This site on the STAS/SEC14 domain-containing protein posed a problem of mixed chemistry. Its helices exposed a greasy stretch of isoleucine, methionine, valine and phenylalanine, while an arginine and a partly polar loop lay along one edge. A binder had to cover the first without stranding polar groups at the second.

Target sequence: MNNENPRIEWSQISGKECLRFIFGERLTVKEAEVAISEWRKAFQSRIDKSIILIWDCNKMKGYDSDARVKWTEALKEMKSQIDSIWLISESQIIRMGASVMGFFTSLEIKAISSEAEIAV

Starting design, a 63-residue helical minibinder: SKHEQAIEKAKEFIGTAKNLIAFLEGVIKNKEGDSRELAKVEAKFMKELLKDLEEKLEELLAQ

Here is the predicted structure of the unmutated complex.
């Protein structure tokens, strides 16, 4: 059995700390709850830092409605420590959903189709 | 004024939400598979958000 998704790991881009979420094919509400708990702990370990989020949705084909809601709530909860967000997906619908989320949370979410588009 | 600016921003958010819902309804009507199911989830979310935004606008206009 594969590891539960998303995998969450620290990385760096140009010396800045990034928290990378590698999503599977479907984000269930249970997976979202577990991931949000891990996300919260990761941010607590860096309380004075502004962190870049990378949401790797290359494999993502769907998500539960409740997972979408919980993710938006978590985003609002942790907003003060977020530098910026990059979401990677070839799906126009997933990218649009991320842009909507950014619009209504007043966060800069850069929804792109390829990781090569990440800049600075 | 701040009050007038809040009203105008709420109207802008409502208009944006309505446009996105219309786009998603088109996807639901014309697409199949994962794209259609994703659009249903997003449309449900946007419709609930639109309801909240319209209630907020009503509150602002009543002040």
């Amino acid at each position: 059995m594969n590891n539960e998704n998303p995998r969450i790991e620290w990385s760096q881009i140009s010396g800045k700390e990034c928290l990378r979420f590698i999503f599977g094919e479907r984000l269930t509400v249970k997976e979202a709850e577990v991931a949000i708990s891990e996300w919260r702990k990761a941010f607590q370990s860096r309380i004075d830092k502004s962190i870049i989020l990378i949401w790797d949705c290359n494999k993502m084909k769907g998500y539960d409605s409740d997972a979408r809601v919980k993710w938006t709530e978590a985003l609002k909860e942790m907003k003060s420590q977020i530098d910026s967000i990059w979401l990677i997906s070839e799906s126009q619908i997933i990218r649009m959903g991320a842009s909507v989320m950014g619009f209504f949370t007043s966060l800069e979410i850069k929804a792109i189709s390829s990781e090569a588009e990440i800049a600075v | 004024s701040k009050h007038e600016q809040a009203i105008e921003k709420a109207k802008e958010f409502i208009g944006t939400a309505k446009n996105l819902i219309a786009f998603l309804e088109g996807v639901i009507k014309n697409k199949e598979g994962d794209s259609r199911e994703l659009a249903k989830v997003e449309a449900k979310f946007m419709k609930e958000l639109l309801k909240d935004l319209e209630e907020k606008l009503e509150e602002l206009l009543a002040q």

All structures were computed, and every outcome reflects a model's assessment of the predicted interface rather than a measurement.

At the start, the binder's first helix lay over target Ile93, Met96, Phe103 and Phe104. Its second ran from the target's Lys61–Tyr63 loop past Arg68 to Phe104. Each candidate was built on the best design so far, called the baseline. Below, residues numbered 61 or higher are the target's, and the rest are the binder's.

## Candidate 1

Val41Ile performed on a par with the starting design in silico. On the second helix, either side chain rested against target Tyr63 and Ser65, so the extra carbon found no new partner. Contacts elsewhere were both gained and lost, and valine stayed.

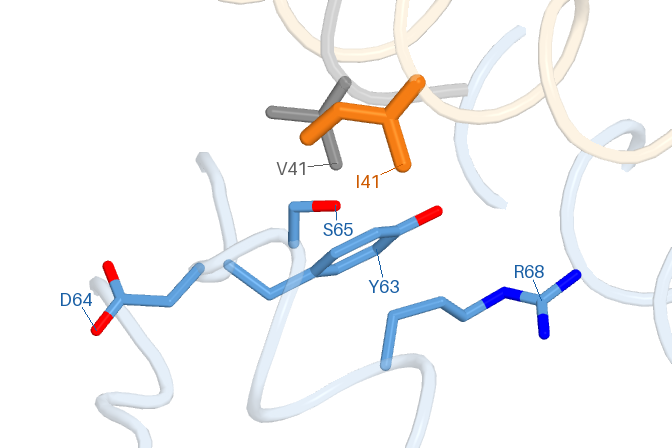
Val41Ile beside target Tyr63, Asp64, Ser65 and Arg68, with the old side chain gray, the new one orange and target residues blue. Here and below, any dashes link polar atoms that lie close in one sampled model; the text counts only contacts that most of the models share.

## Candidate 2

Thr16Arg was predicted to boost binding and joined the baseline. Like threonine, this first-helix arginine touched target Phe103. Its long chain and flat, positively charged tip may have suited the aromatic ring better. Nearby, binder Phe23 gained Gln92 and Leu24 moved from Met96 to Ile93, while the second helix shed some loop contact.

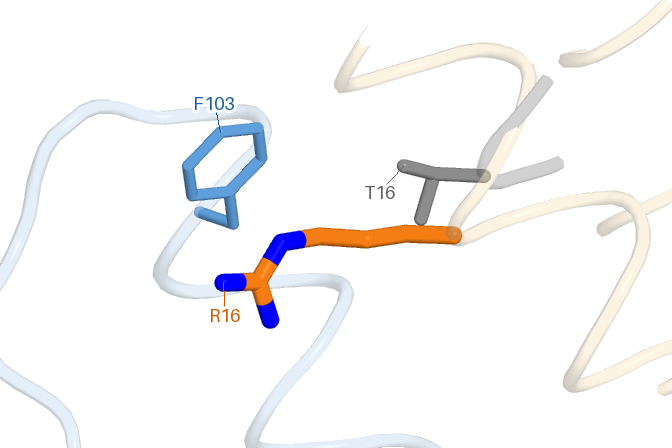
Thr16Arg next to target Phe103.

## Candidate 3

Ser35Thr + Ala39Ile underperformed the baseline in silico by a wide margin and was discarded. Both second-helix positions went from grazing target Ile93 to pressing on it, but the binder shifted, and its first helix lost contacts with Gln92, Phe103 and Phe104. The added bulk may have levered it out of place, though neither mutation could be blamed individually.

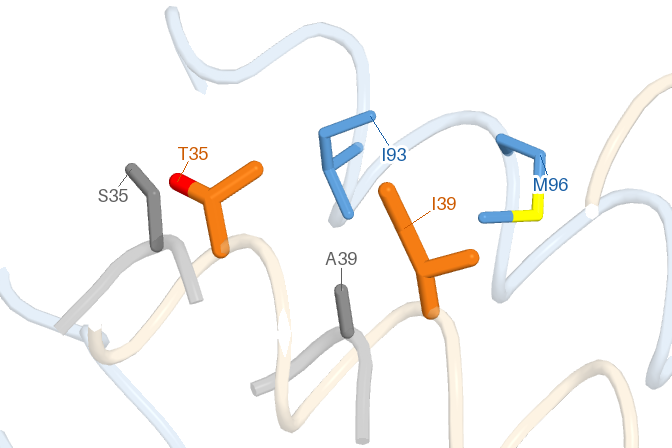
Ser35Thr and Ala39Ile near target Ile93 and Met96.

## Candidate 4

With Lys9His, the design outperformed the baseline in silico, and the mutation was kept. Early in the first helix, lysine had only brushed target Ser106, whereas histidine settled against Phe103, plausibly because two flat rings pair well. Binder Phe45 also picked up Met101.

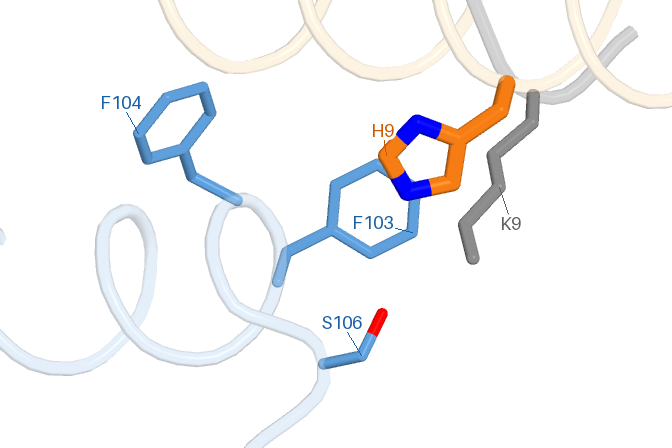
Lys9His with target Phe103, Phe104 and Ser106.

## Candidate 5

Phe45Ile was predicted to diminish binding sharply. From the second helix, phenylalanine had spanned target Arg68, Val69, Thr72 and Met101, but isoleucine reached only Arg68. The first helix also lost contacts with Phe103 and Val100. Hydrophobicity alone apparently could not replace the ring's breadth, and Phe45 remained.

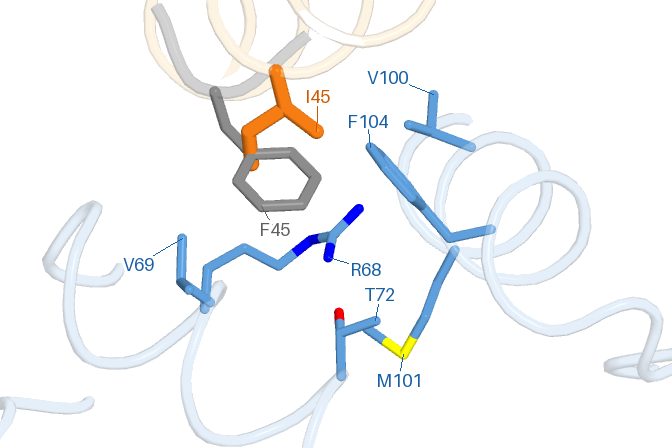
Phe45Ile among target Arg68, Val69, Thr72, Val100, Met101 and Phe104.

## Candidate 6

Leu24Ala + Phe45Ile also heavily underperformed in silico and was set aside. Ile45 again held only target Arg68. On the first helix, Leu24 had leaned on Ile93, while alanine scarcely reached Met96. Because Phe45Ile was so costly by itself, this pair said little about position 24.

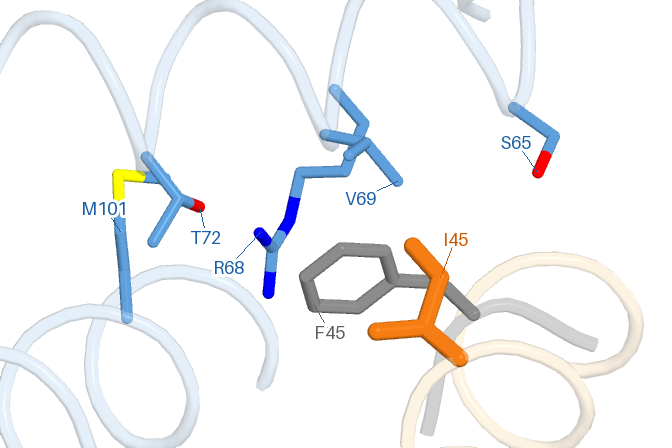
Phe45Ile with target Ser65, Arg68, Val69, Thr72 and Met101.

## Candidate 7

For Arg16Tyr, the prediction was greatly diminished binding, so arginine stayed. Tyrosine still touched target Phe103, but binder His9 and Glu12 lost that residue, and Phe13 lost Val100. A rigid ring may have displaced neighbors that a flexible arginine accommodated.

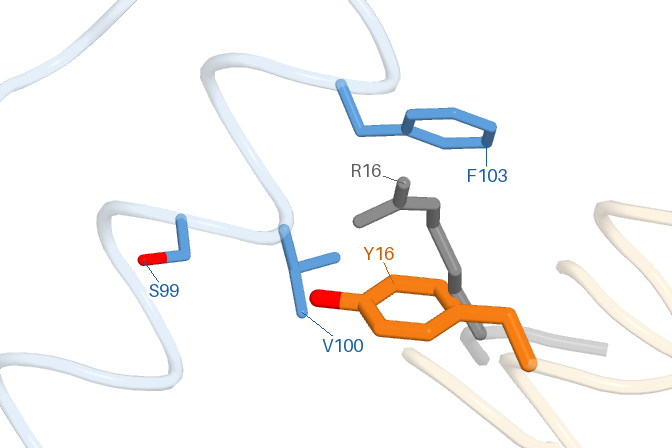
Arg16Tyr beside target Ser99, Val100 and Phe103.

## Candidate 8

Leu20Met underperformed in silico and was dropped. Midway along the first helix, leucine had bridged target Met96 and Val100, while methionine kept only Met96. Contacts formed around binder Leu24 and Val27, but His9, Glu12 and Phe13 each lost one. The slender, flexible chain probably filled this space less well.

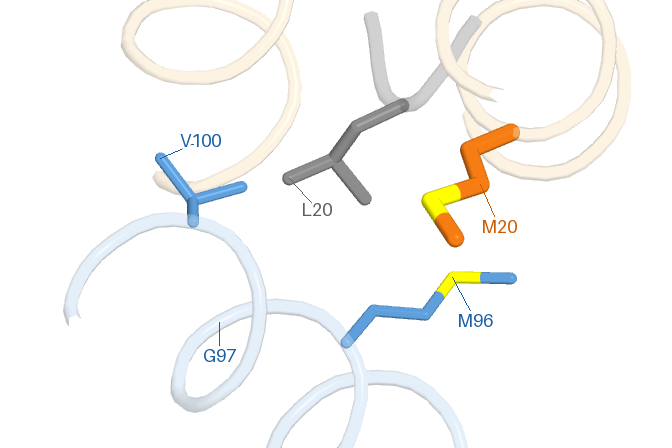
Leu20Met facing target Met96, Gly97 and Val100.

## Candidate 9

His9Leu was predicted to diminish binding, leaving histidine in place. Leucine hardly reached target Phe103, and binder Phe13 lost Val100. Taken with the original lysine, this suggested that the position benefited from histidine's flat, polar ring more than from an aliphatic chain.

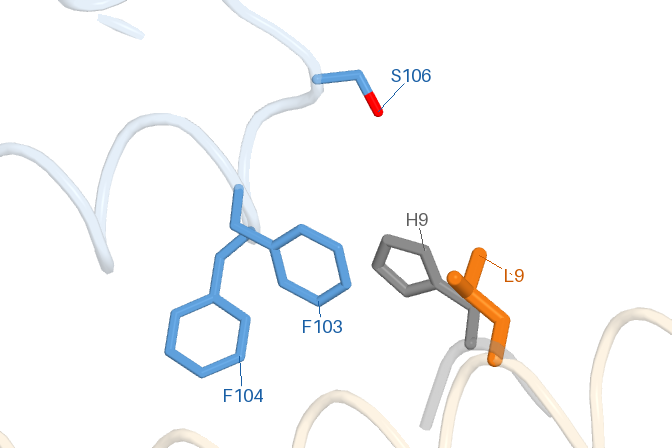
His9Leu near target Phe103, Phe104 and Ser106.

## Candidate 10

Leu20Phe outperformed the baseline in silico and was carried forward. Phenylalanine preserved leucine's contacts with target Met96 and Val100 and added Gly97. Glycine has no side chain, so it leaves a hollow on a helix surface, which a broad ring likely covered better than leucine or methionine.

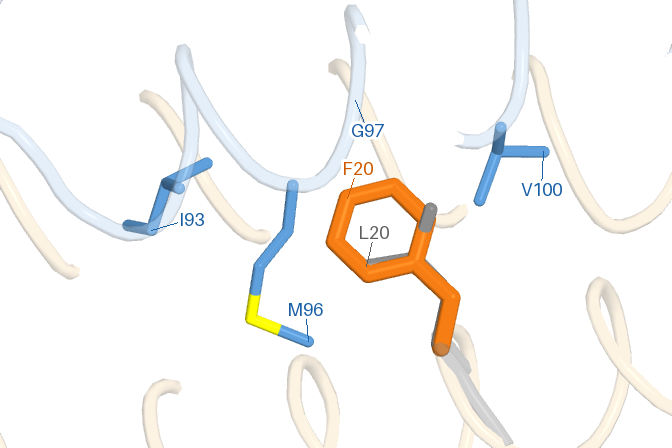
Leu20Phe against target Ile93, Met96, Gly97 and Val100.

## Candidate 11

Arg16Asp brought a steep drop in predicted binding and was rejected. The short aspartate all but lost target Phe103. Binder His9 also gave up a hydrogen bond that it had by then formed with the Phe103 backbone. A carboxylate is a poor partner for an electron-rich ring face, which fit the idea that arginine's reach and charge helped.

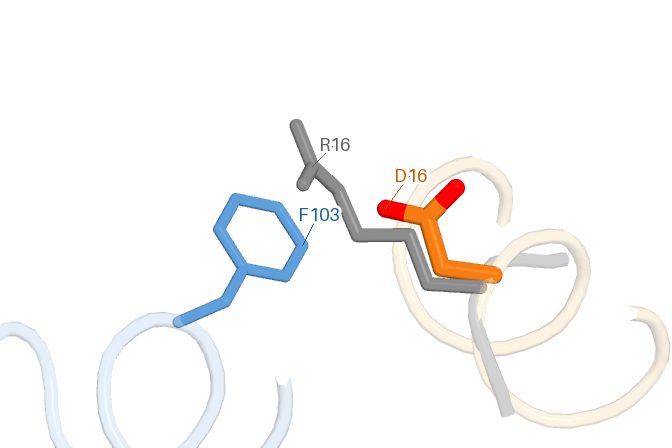
Arg16Asp next to target Phe103.

## Candidate 12

Phe45Met fell far short of the baseline in silico. Methionine, like isoleucine before it, retained target Arg68 but let go of Val69, Thr72 and Met101. Two different nonpolar replacements losing the same partners pointed to a need for the ring's shape, and phenylalanine was retained.

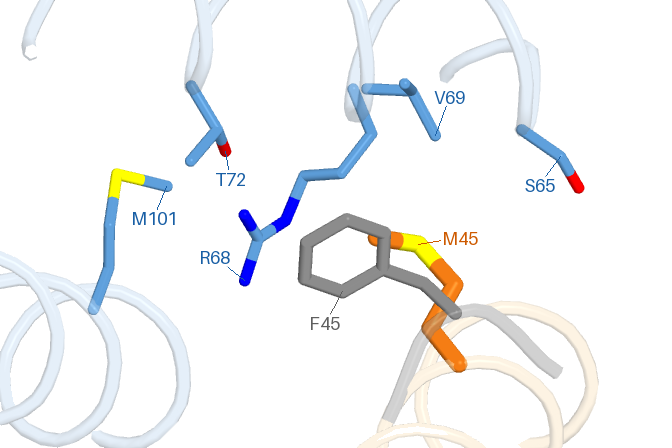
Phe45Met among target Ser65, Arg68, Val69, Thr72 and Met101.

## Candidate 13

Glu12Lys left predicted binding essentially unchanged and was not adopted. Both residues lay against target Phe103 from the first helix. Since reversing the charge mattered so little, the contact probably came from the carbon stem they share.

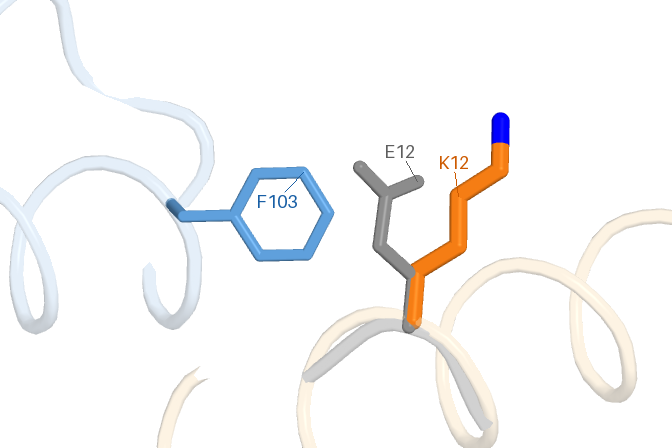
Glu12Lys beside target Phe103.

## Candidate 14

Val41Thr roughly matched the baseline in silico, so valine stayed again. Threonine kept target Tyr63 but lost Ser65, while binder His9 gained Phe104 and Glu42 lost some contact with Arg68. This position at the polar edge seemed tolerant of modest changes in size or polarity.

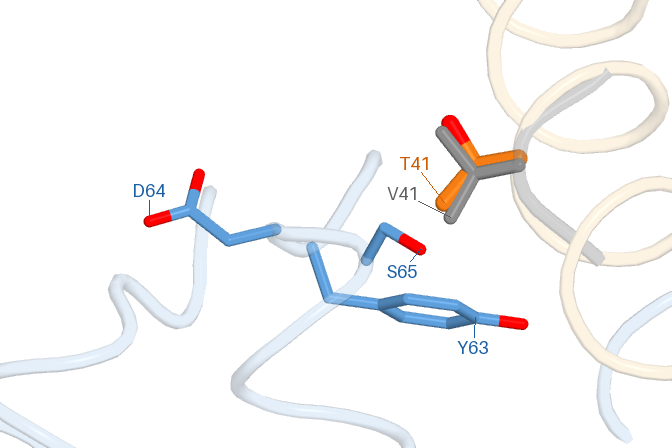
Val41Thr with target Tyr63, Asp64 and Ser65.

## Candidate 15

Met46Trp + Leu53Ser was predicted to boost binding, and both second-helix mutations entered the baseline. Methionine had touched target Val100, and tryptophan extended the contact to Met101. Serine largely surrendered leucine's hold on Phe104, which binder His9 now reached. The large indole may have covered more nonpolar surface, but neither mutation was tested alone, so the credit could not be divided.

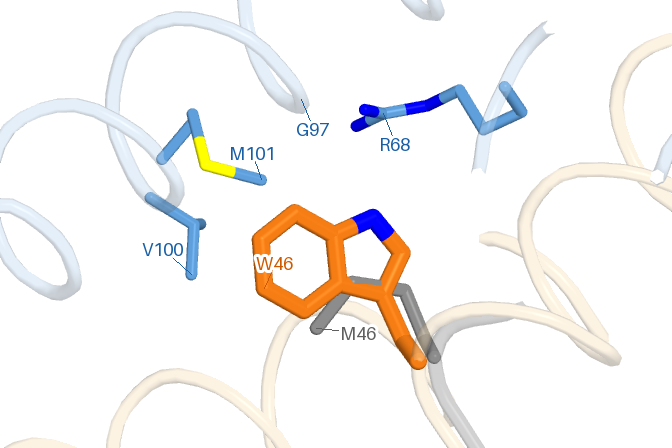
Met46Trp near target Arg68, Gly97, Val100 and Met101.

## Candidate 16

Ala17Tyr + Glu42Gln severely underperformed in silico and was not kept. Position 17, on the first helix, made no lasting target contact as either residue. On the second, Glu42 had formed a hydrogen bond with target Tyr63 and a salt bridge with Arg68. Neutral glutamine instead bonded to the Lys61 backbone and met Ile93 and Ile94. The binder shifted, and His9 lost Phe103 and Phe104. Removing the charge may have freed the binder to slide, although Tyr17 could have contributed.

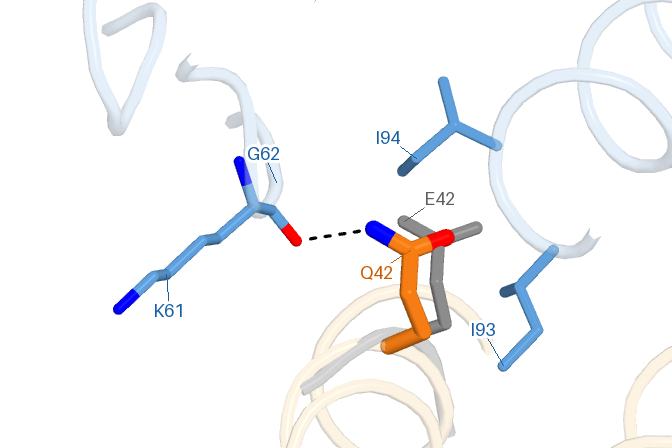
Glu42Gln with target Lys61, Gly62, Ile93 and Ile94, the old binder laid onto the new pose.

## What the predictions favored

The best design was candidate 15, carrying Lys9His + Thr16Arg + Leu20Phe + Met46Trp + Leu53Ser. It far outperformed the starting design in silico, and its interface was modelled with confidence.

Final sequence: SKHEQAIEHAKEFIGRAKNFIAFLEGVIKNKEGDSRELAKVEAKFWKELLKDSEEKLEELLAQ

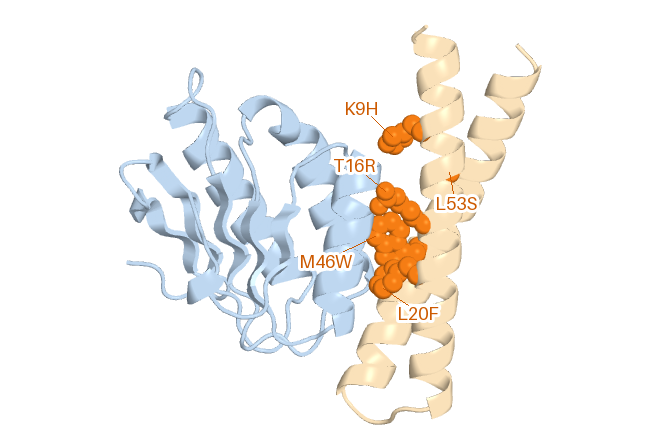
The whole final complex, with the target pale blue, the binder pale orange and side chains that differ from the start as orange spheres.

The predictions favored broad aromatic side chains over the target's nonpolar center: binder Phe20 across Met96, Gly97 and Val100, and Phe45 across Arg68, Val69, Thr72 and Met101. Trp46 fit this pattern, though it was only tested alongside Ser53. Around target Phe103, they favored histidine at binder position 9, able to both pack and hydrogen bond, and a long, positive arginine at 16. Binder Phe13, Leu38 and Leu49 supplied further nonpolar contact but were never varied.

At the polar edge, the models supported keeping Glu42 paired with target Tyr63 and Arg68, while binder positions 12 and 41 tolerated the substitutions tried. The changes to avoid, on these predictions, were isoleucine or methionine at 45, methionine at 20, leucine at 9, tyrosine or aspartate at 16, and enlarging 35 and 39 together against target Ile93.